Substitutions in a nanobody against a Sutterella NosL family protein

Target, a NosL family protein from Sutterella: MNFTARLAGVAAALCLSFGTVAADNGTQPITDQDQCHSCDMWITKYPGPKAEIVTKSGHVYKFCSTKCMTCTLLRRGESDKIAGIWVNDMVGNDWEHPDATFIDAKTAWYVQGSSRKATMGKSLASFSTEEAAVAFRKEFGGTLYRWNDLTKEILGCKVPKKPTVPME

Starting nanobody, numbered sequentially along the chain: QVQLQESGGGLVQAGGSLRLSCAASGTLEDFFVMGWYRQAPGKERELVAGINSEGNTPYADSVKSRFTISRDNAKNTVYLQMNSLKPEDTAVYYCAAREWLTPVYKYWGQGTQVTVSS

A model of the two together, with the target as the first chain:
């Protein structure tokens, strides 16, 4: 009874949900309330590229720098829990306040030891293209690497301090 | 199961010092991050200081230069040296520990009261 053919265009209306949505890779924006998973430092207080680990359970762990995350991974290994390892893409990005653009850490080009500083001093810059990494190195110095080239020695990863009485 | 036990709290006059200790027991081999939190009456629990296995030691702005965190890995013990204490440092102090790739501090001590009189 009483069908009007006027309702053909109603089928696609509910895809406008605006809840908090993680990026397709499972990464999340870093906010002023986020602390580095490796060191508890407040992430947004420091410049330079950030990093995230997304686990198979969907938890997101955020890091104050690519170097901090990578040094920790080199020390502890890659756990079976990890679904993805992500670094800021610094192509066209703001060094002082990076946006939420993350790329697969294993595919990125890196520049270590440039004049650009990040959390804890010397930076490990990350880029989605070799061309951008080469341009960055030309302007700021440093050495170009791929993920599999990175070692604790190249990055200058801190050795844990021996237990001591606090200095007065 | 991991157990954290705080000690060293008490009553002290403003300007004085206290040293808190947190001993970990159980299956603790290498806690990734340990730290101190405090909760004053009517306030939310807040981070005071942390220490990780790599030697990084973040501090809350309100305690920088007055408090020092340190760790004795052989004893699985973390210390908080609190100098130049102020009445606003009055709180229950909790030791906490977090493992690698664990979303929150999973292990907490029972707390130790610190009271700073004016």

None of these binders was made or assayed, and all structures and binding effects are predictions.

1. Changing binder asparagine 56 to isoleucine in CDR2 was computed to be favorable. Asn56 had only grazed target Cys39, Met120 and Lys158, whereas Ile56 packed against Cys39 and Met120. A nonpolar side chain probably suited these sulfur-containing neighbors better. This mutant became the current lead.

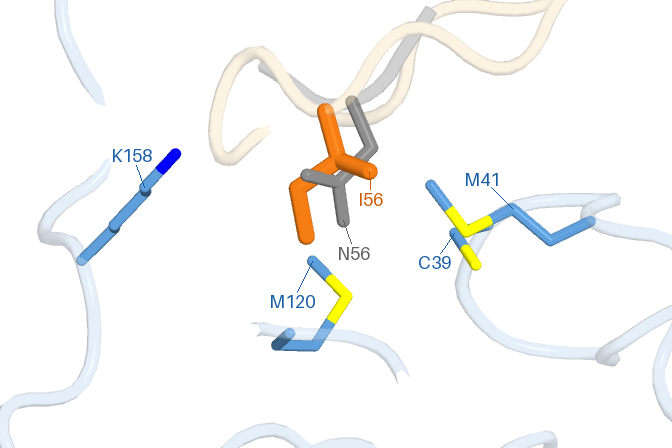
Asparagine 56 (gray) to isoleucine (orange), with target Cys39, Met41, Met120 and Lys158 (blue). Here and below, any dashes link polar atoms that lie close in one sampled model; the description keeps to bonds found in a majority of the models.

2. With phenylalanine 32 to tryptophan, isoleucine 56 to tyrosine and proline 103 to alanine, computed binding went down sharply. Binder Phe32 had rested on target Ser38, Thr72 and Arg76, Ile56 on Cys39 and Met120, and Pro103 on His59. The mutant could not be placed reliably, and no single substitution could be blamed.

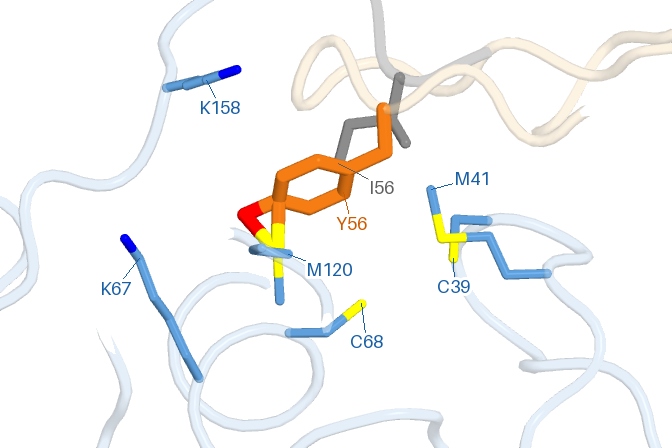
Isoleucine 56 to tyrosine, with target Cys39, Met41 and Met120.

3. Phenylalanine 32 to isoleucine in CDR1 came out ahead in the prediction and was kept. The ring had contacted target Ser38, Thr72 and Arg76, while isoleucine lay against His37 and Arg76. The backbone of binder Phe31 gained a hydrogen bond to target Arg76, and binder Val33 reached target Cys39 and Asp40, suggesting that the smaller residue let the loop settle closer.

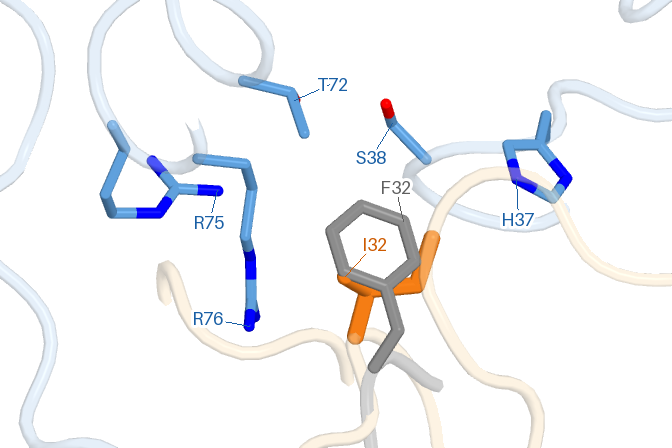
Phenylalanine 32 to isoleucine, with target His37, Ser38, Thr72 and Arg76.

4. Asparagine 52 to lysine in CDR2 was computed to be strongly unfavorable. Asn52 had hydrogen-bonded to the backbone of target Ser38 and touched Cys39. No dependable pose emerged with lysine, which was perhaps too long for this close polar contact.

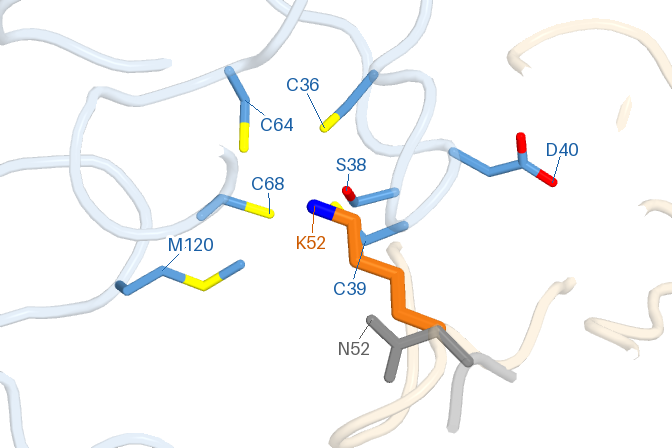
Asparagine 52 to lysine, overlaid on the current lead's pose, with target Ser38, Cys39 and Asp40.

5. A mutant combining isoleucine 32 to leucine, tyrosine 59 to glutamine and threonine 102 to phenylalanine came out far behind in the prediction. In the current lead, Ile32 met target His37 and Arg76, Tyr59 brushed target Trp42, and the Thr102 backbone bonded to target Tyr61. The mutant's placement was too uncertain to reveal which change mattered.

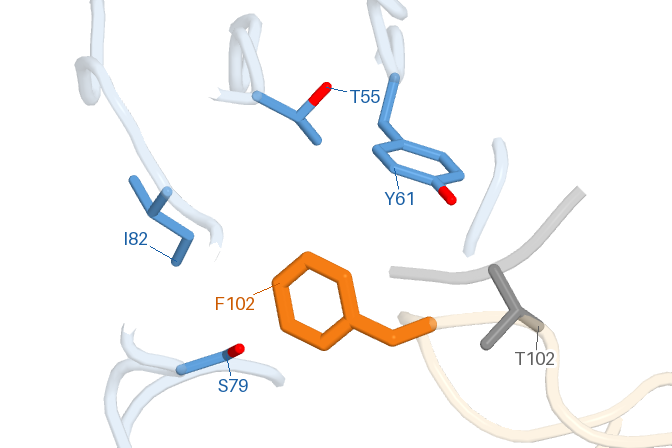
Threonine 102 to phenylalanine, with target Thr55, Tyr61, Ser79 and Ile82.

6. Leucine 101 to phenylalanine in CDR3 sent computed binding down steeply. Leu101 had nestled against target Ile53, Tyr61 and Ile82, with its backbone hydrogen-bonded to His37, Tyr61 and Lys81. The mutant had no trustworthy pose, possibly because the rigid ring fitted poorly where the backbone was so closely held.

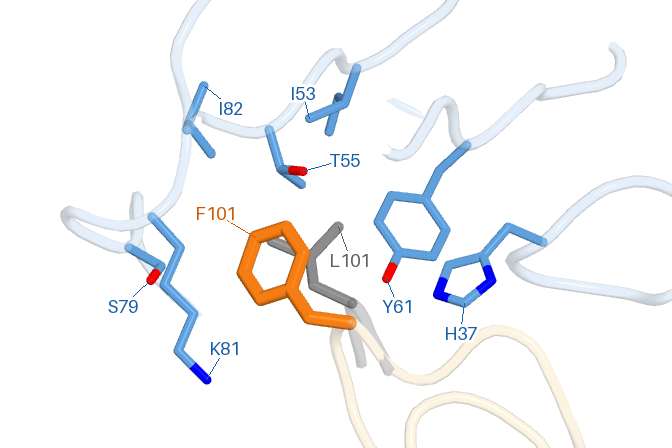
Leucine 101 to phenylalanine, with target Ile53, Tyr61, Lys81 and Ile82.

7. Together, leucine 28 to phenylalanine, arginine 98 to isoleucine and tyrosine 105 to phenylalanine were computed to be unfavorable. Binder Arg98 had bonded to the backbone of target Cys36 and His37 and formed a salt bridge with Asp40, whereas Ile98 merely leaned on Asp40. Phe105 lacked the hydroxyl that had bonded to that aspartate, and position 28 made no lasting contact in either form. The pose moved and binder Lys106 paired with Asp40, apparently without making up for the lost polar contacts.

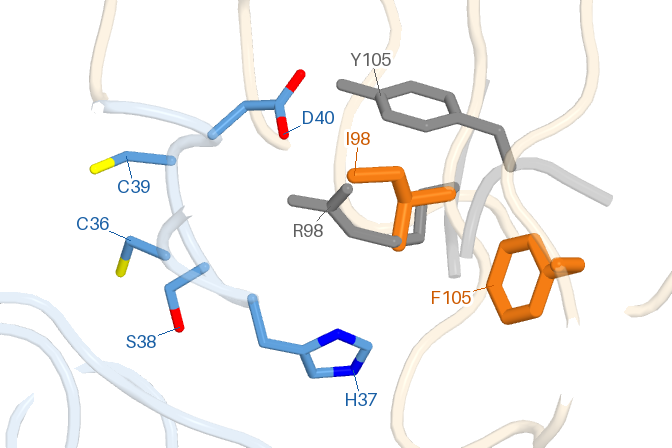
Arginine 98 to isoleucine and tyrosine 105 to phenylalanine, with target Cys36, His37 and Asp40.

8. With serine 53, glutamate 54 and glycine 55 each changed to aspartate in CDR2, computed binding went up. Binder Ser53 had hydrogen-bonded to target Arg75, and Asp53 formed salt bridges with Arg75 and Arg76. Asp54 preserved the glutamate's bridge to Arg75 and bonded to the backbone of target Lys158, while Asp55, at a previously unengaged position, paired with that lysine's charge. The added negative charge plausibly complemented this basic patch. All three entered the current lead, their separate effects unresolved.

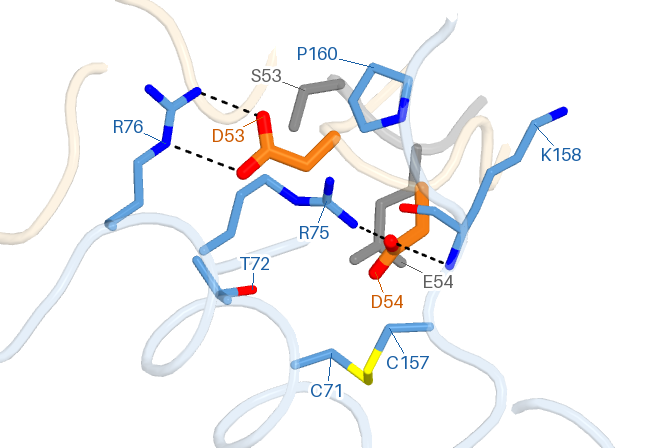
Serine 53 and glutamate 54 to aspartate, with target Arg75, Arg76 and Lys158.

9. Tryptophan 100 to asparagine in CDR3 came out behind in the prediction. The indole had covered target His37, Ile53, Phe63, Thr72, Leu73 and Arg76 and bonded to the Gly77 backbone. Asparagine reached only Arg76, probably leaving a largely hydrophobic hollow unfilled.

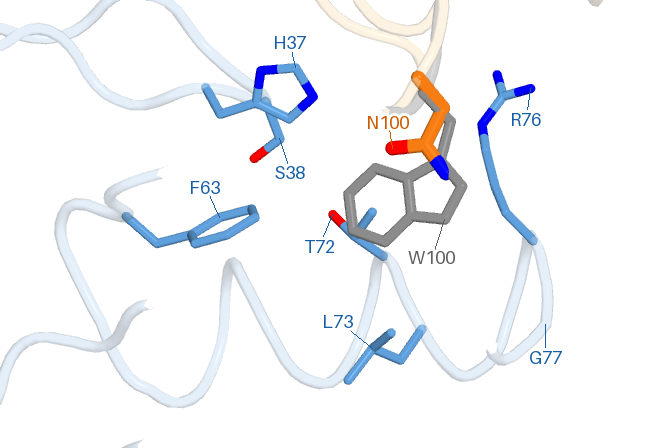
Tryptophan 100 to asparagine, with target Phe63, Thr72, Leu73 and Arg76.

10. Returning isoleucine 32 to phenylalanine was computed to be unfavorable. The ring kept target His37 and Arg76 and added Ser38 and Thr72, but binder Pro103 lost contact with target Tyr61. The local contacts did not explain the result, although it agreed with the earlier preference for isoleucine.

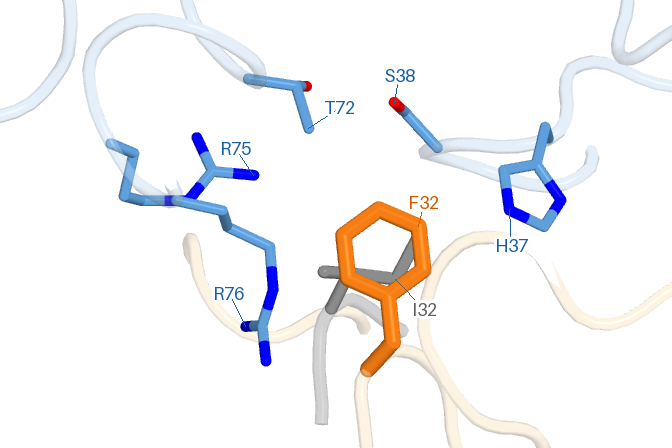
Isoleucine 32 to phenylalanine, with target His37, Ser38, Thr72 and Arg76.

11. On changing leucine 101 to tyrosine, computed binding went down greatly. Tyr101 lay against target Glu168, having given up leucine's backbone bonds and its seat among target Ile53, Tyr61 and Ile82. Binder Glu29 and Phe31 also lost their backbone bonds to target Arg76. The site appeared ill suited to a bulky aromatic residue.

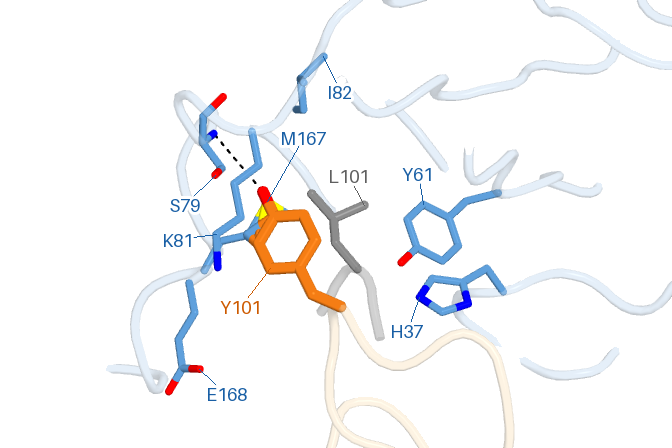
Leucine 101 to tyrosine, with target Tyr61, Ile82 and Glu168.

12. The mutant carrying glutamate 29 to threonine, proline 58 to glutamate and threonine 102 to serine fell far behind in the prediction. The backbone of binder Glu29 had bonded to target Arg76, Pro58 had rested on target Met41, and Thr102 had skimmed target His37 and Tyr61. Without a credible model of the complex, the cause remained open.

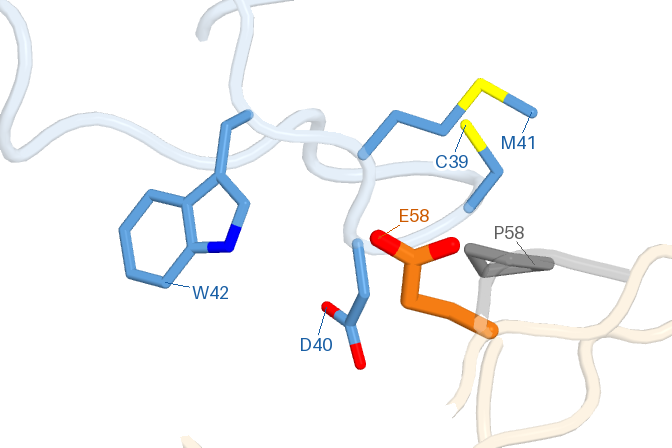
Proline 58 to glutamate, with target Cys39, Asp40, Met41 and Trp42.

13. Threonine 102 to isoleucine in CDR3 was computed to be unfavorable. Both residues only brushed target His37 and Tyr61, and isoleucine also grazed Lys81. Binder Arg98 lost a hydrogen bond to target His37, so the cost may have been indirect.

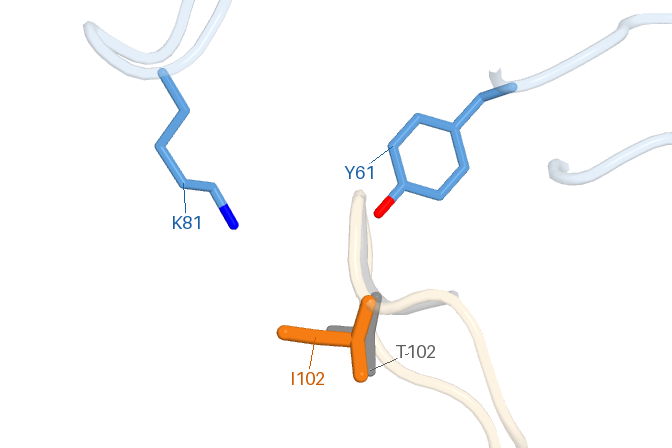
Threonine 102 to isoleucine, with target Tyr61 and Lys81.

14. Combining asparagine 52 to glycine, aspartate 53 to tryptophan and threonine 102 to phenylalanine drove computed binding far down. No reliable pose was found. Removing the binder amide that bonded to target Ser38 and the carboxylate that paired with Arg75 and Arg76 could have contributed, as could added bulk at the lightly engaged position 102.

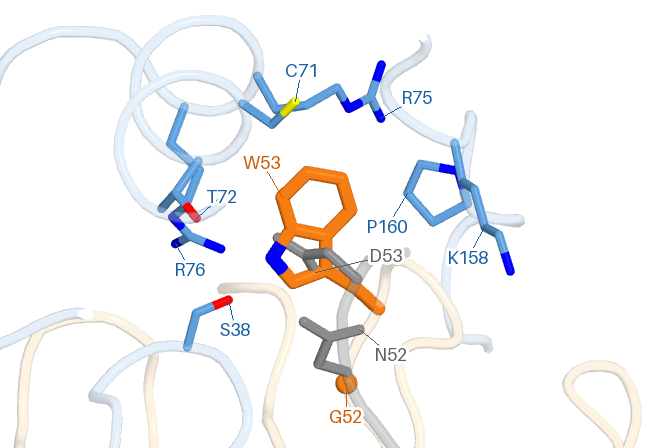
Asparagine 52 to glycine and aspartate 53 to tryptophan, with target Ser38, Arg75 and Arg76.

15. Aspartate 30 to glutamate, tryptophan 100 to glutamine and tyrosine 105 to arginine were jointly computed to be highly unfavorable. Binder Gln100 bonded to target Arg76 and touched Met167 but abandoned the hydrophobic hollow. Arg105 lost tyrosine's bond to target Asp40, while position 30 stayed in marginal contact with Arg76. The binder shifted and shed hydrogen bonds from CDR1 and CDR2, consistent with poorer anchoring by CDR3.

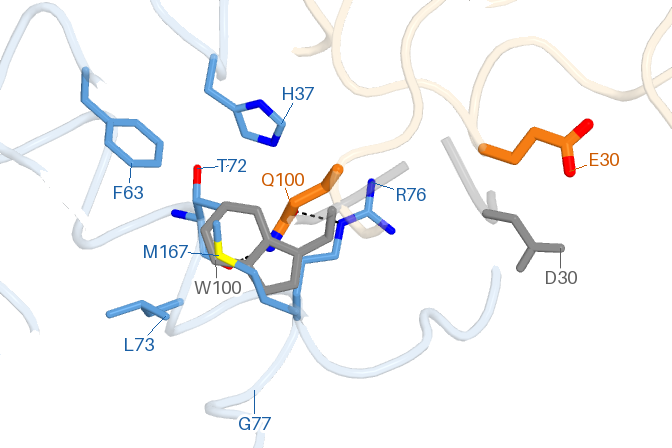
Tryptophan 100 to glutamine and aspartate 30 to glutamate, with target Phe63, Leu73, Arg76 and Met167.

16. Leucine 101 to phenylalanine, now made alongside the CDR2 aspartates, came out behind the current lead in the prediction. The ring contacted target Tyr61, Ser79 and Ile82, but leucine's contact with target Ile53 and its backbone bonds to His37, Tyr61 and Lys81 were gone. The larger side chain may have pushed the loop out of position.

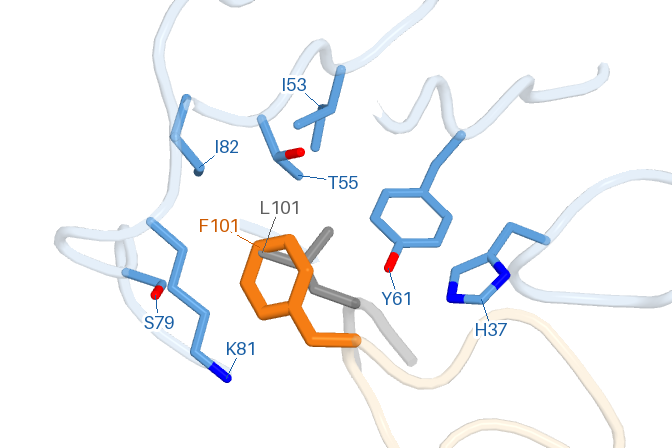
Leucine 101 to phenylalanine, with target Ile53, Tyr61, Ser79 and Ile82.

17. With valine 33 to asparagine, proline 58 to asparagine and tryptophan 100 to phenylalanine, computed binding went up. Where binder Val33 had touched target Cys39, Asn33 hydrogen-bonded to Asp40 and the Ser38 backbone. Asn58 exchanged proline's contact with target Met41 for a bond to the Asp40 backbone. Phe100 retained target Ile53, Thr72, Leu73 and Arg76 but lost His37, Phe63 and the Gly77 bond. The new polar contacts may have outweighed these losses, though no substitution was tested alone. All three were kept.

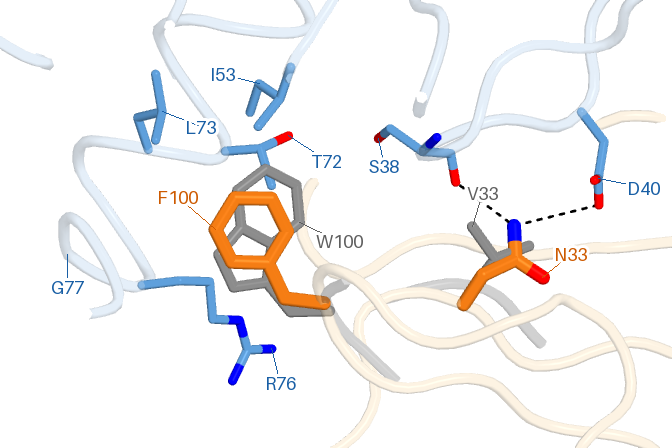
Tryptophan 100 to phenylalanine and valine 33 to asparagine, with target Ser38, Asp40, Ile53 and Leu73.

Mutant 17 was the best design, far ahead of the starting nanobody in the prediction and with a confidently modelled interface. It differed from the start by Ile32, Asn33, Asp53, Asp54, Asp55, Ile56, Asn58 and Phe100.

Final sequence: QVQLQESGGGLVQAGGSLRLSCAASGTLEDFINMGWYRQAPGKERELVAGINDDDITNYADSVKSRFTISRDNAKNTVYLQMNSLKPEDTAVYYCAAREFLTPVYKYWGQGTQVTVSS

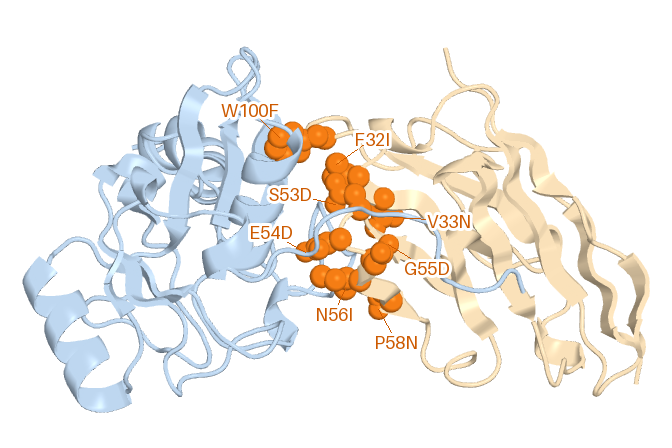
The final complex, with the target pale blue, the binder pale orange and side chains that differ from the start as orange spheres.

Overall, the predictions favored hydrogen-bonding side chains against the target loop from Cys36 to Asp40. Binder Arg98 supplied backbone bonds and a countercharge for Asp40, joined by asparagines at 33, 52 and 58. Target Arg75, Arg76 and Lys158 suited an acidic CDR2, with Asp53 and Asp54 making the final contacts, while the CDR1 backbone also held Arg76.

On nonpolar surfaces, the predictions favored matched size: binder Leu101 against target Ile53, Tyr61 and Ile82, an aromatic residue at 100 against target Thr72 and Leu73, and Ile56 on target Met120. They also preferred the compact Ile32 beside target His37 and Arg76. They disfavored aromatic rings at binder positions 32 and 101, lysine at 52, a small polar residue at 100, isoleucine at 102, and combinations that stripped polar partners from target Asp40.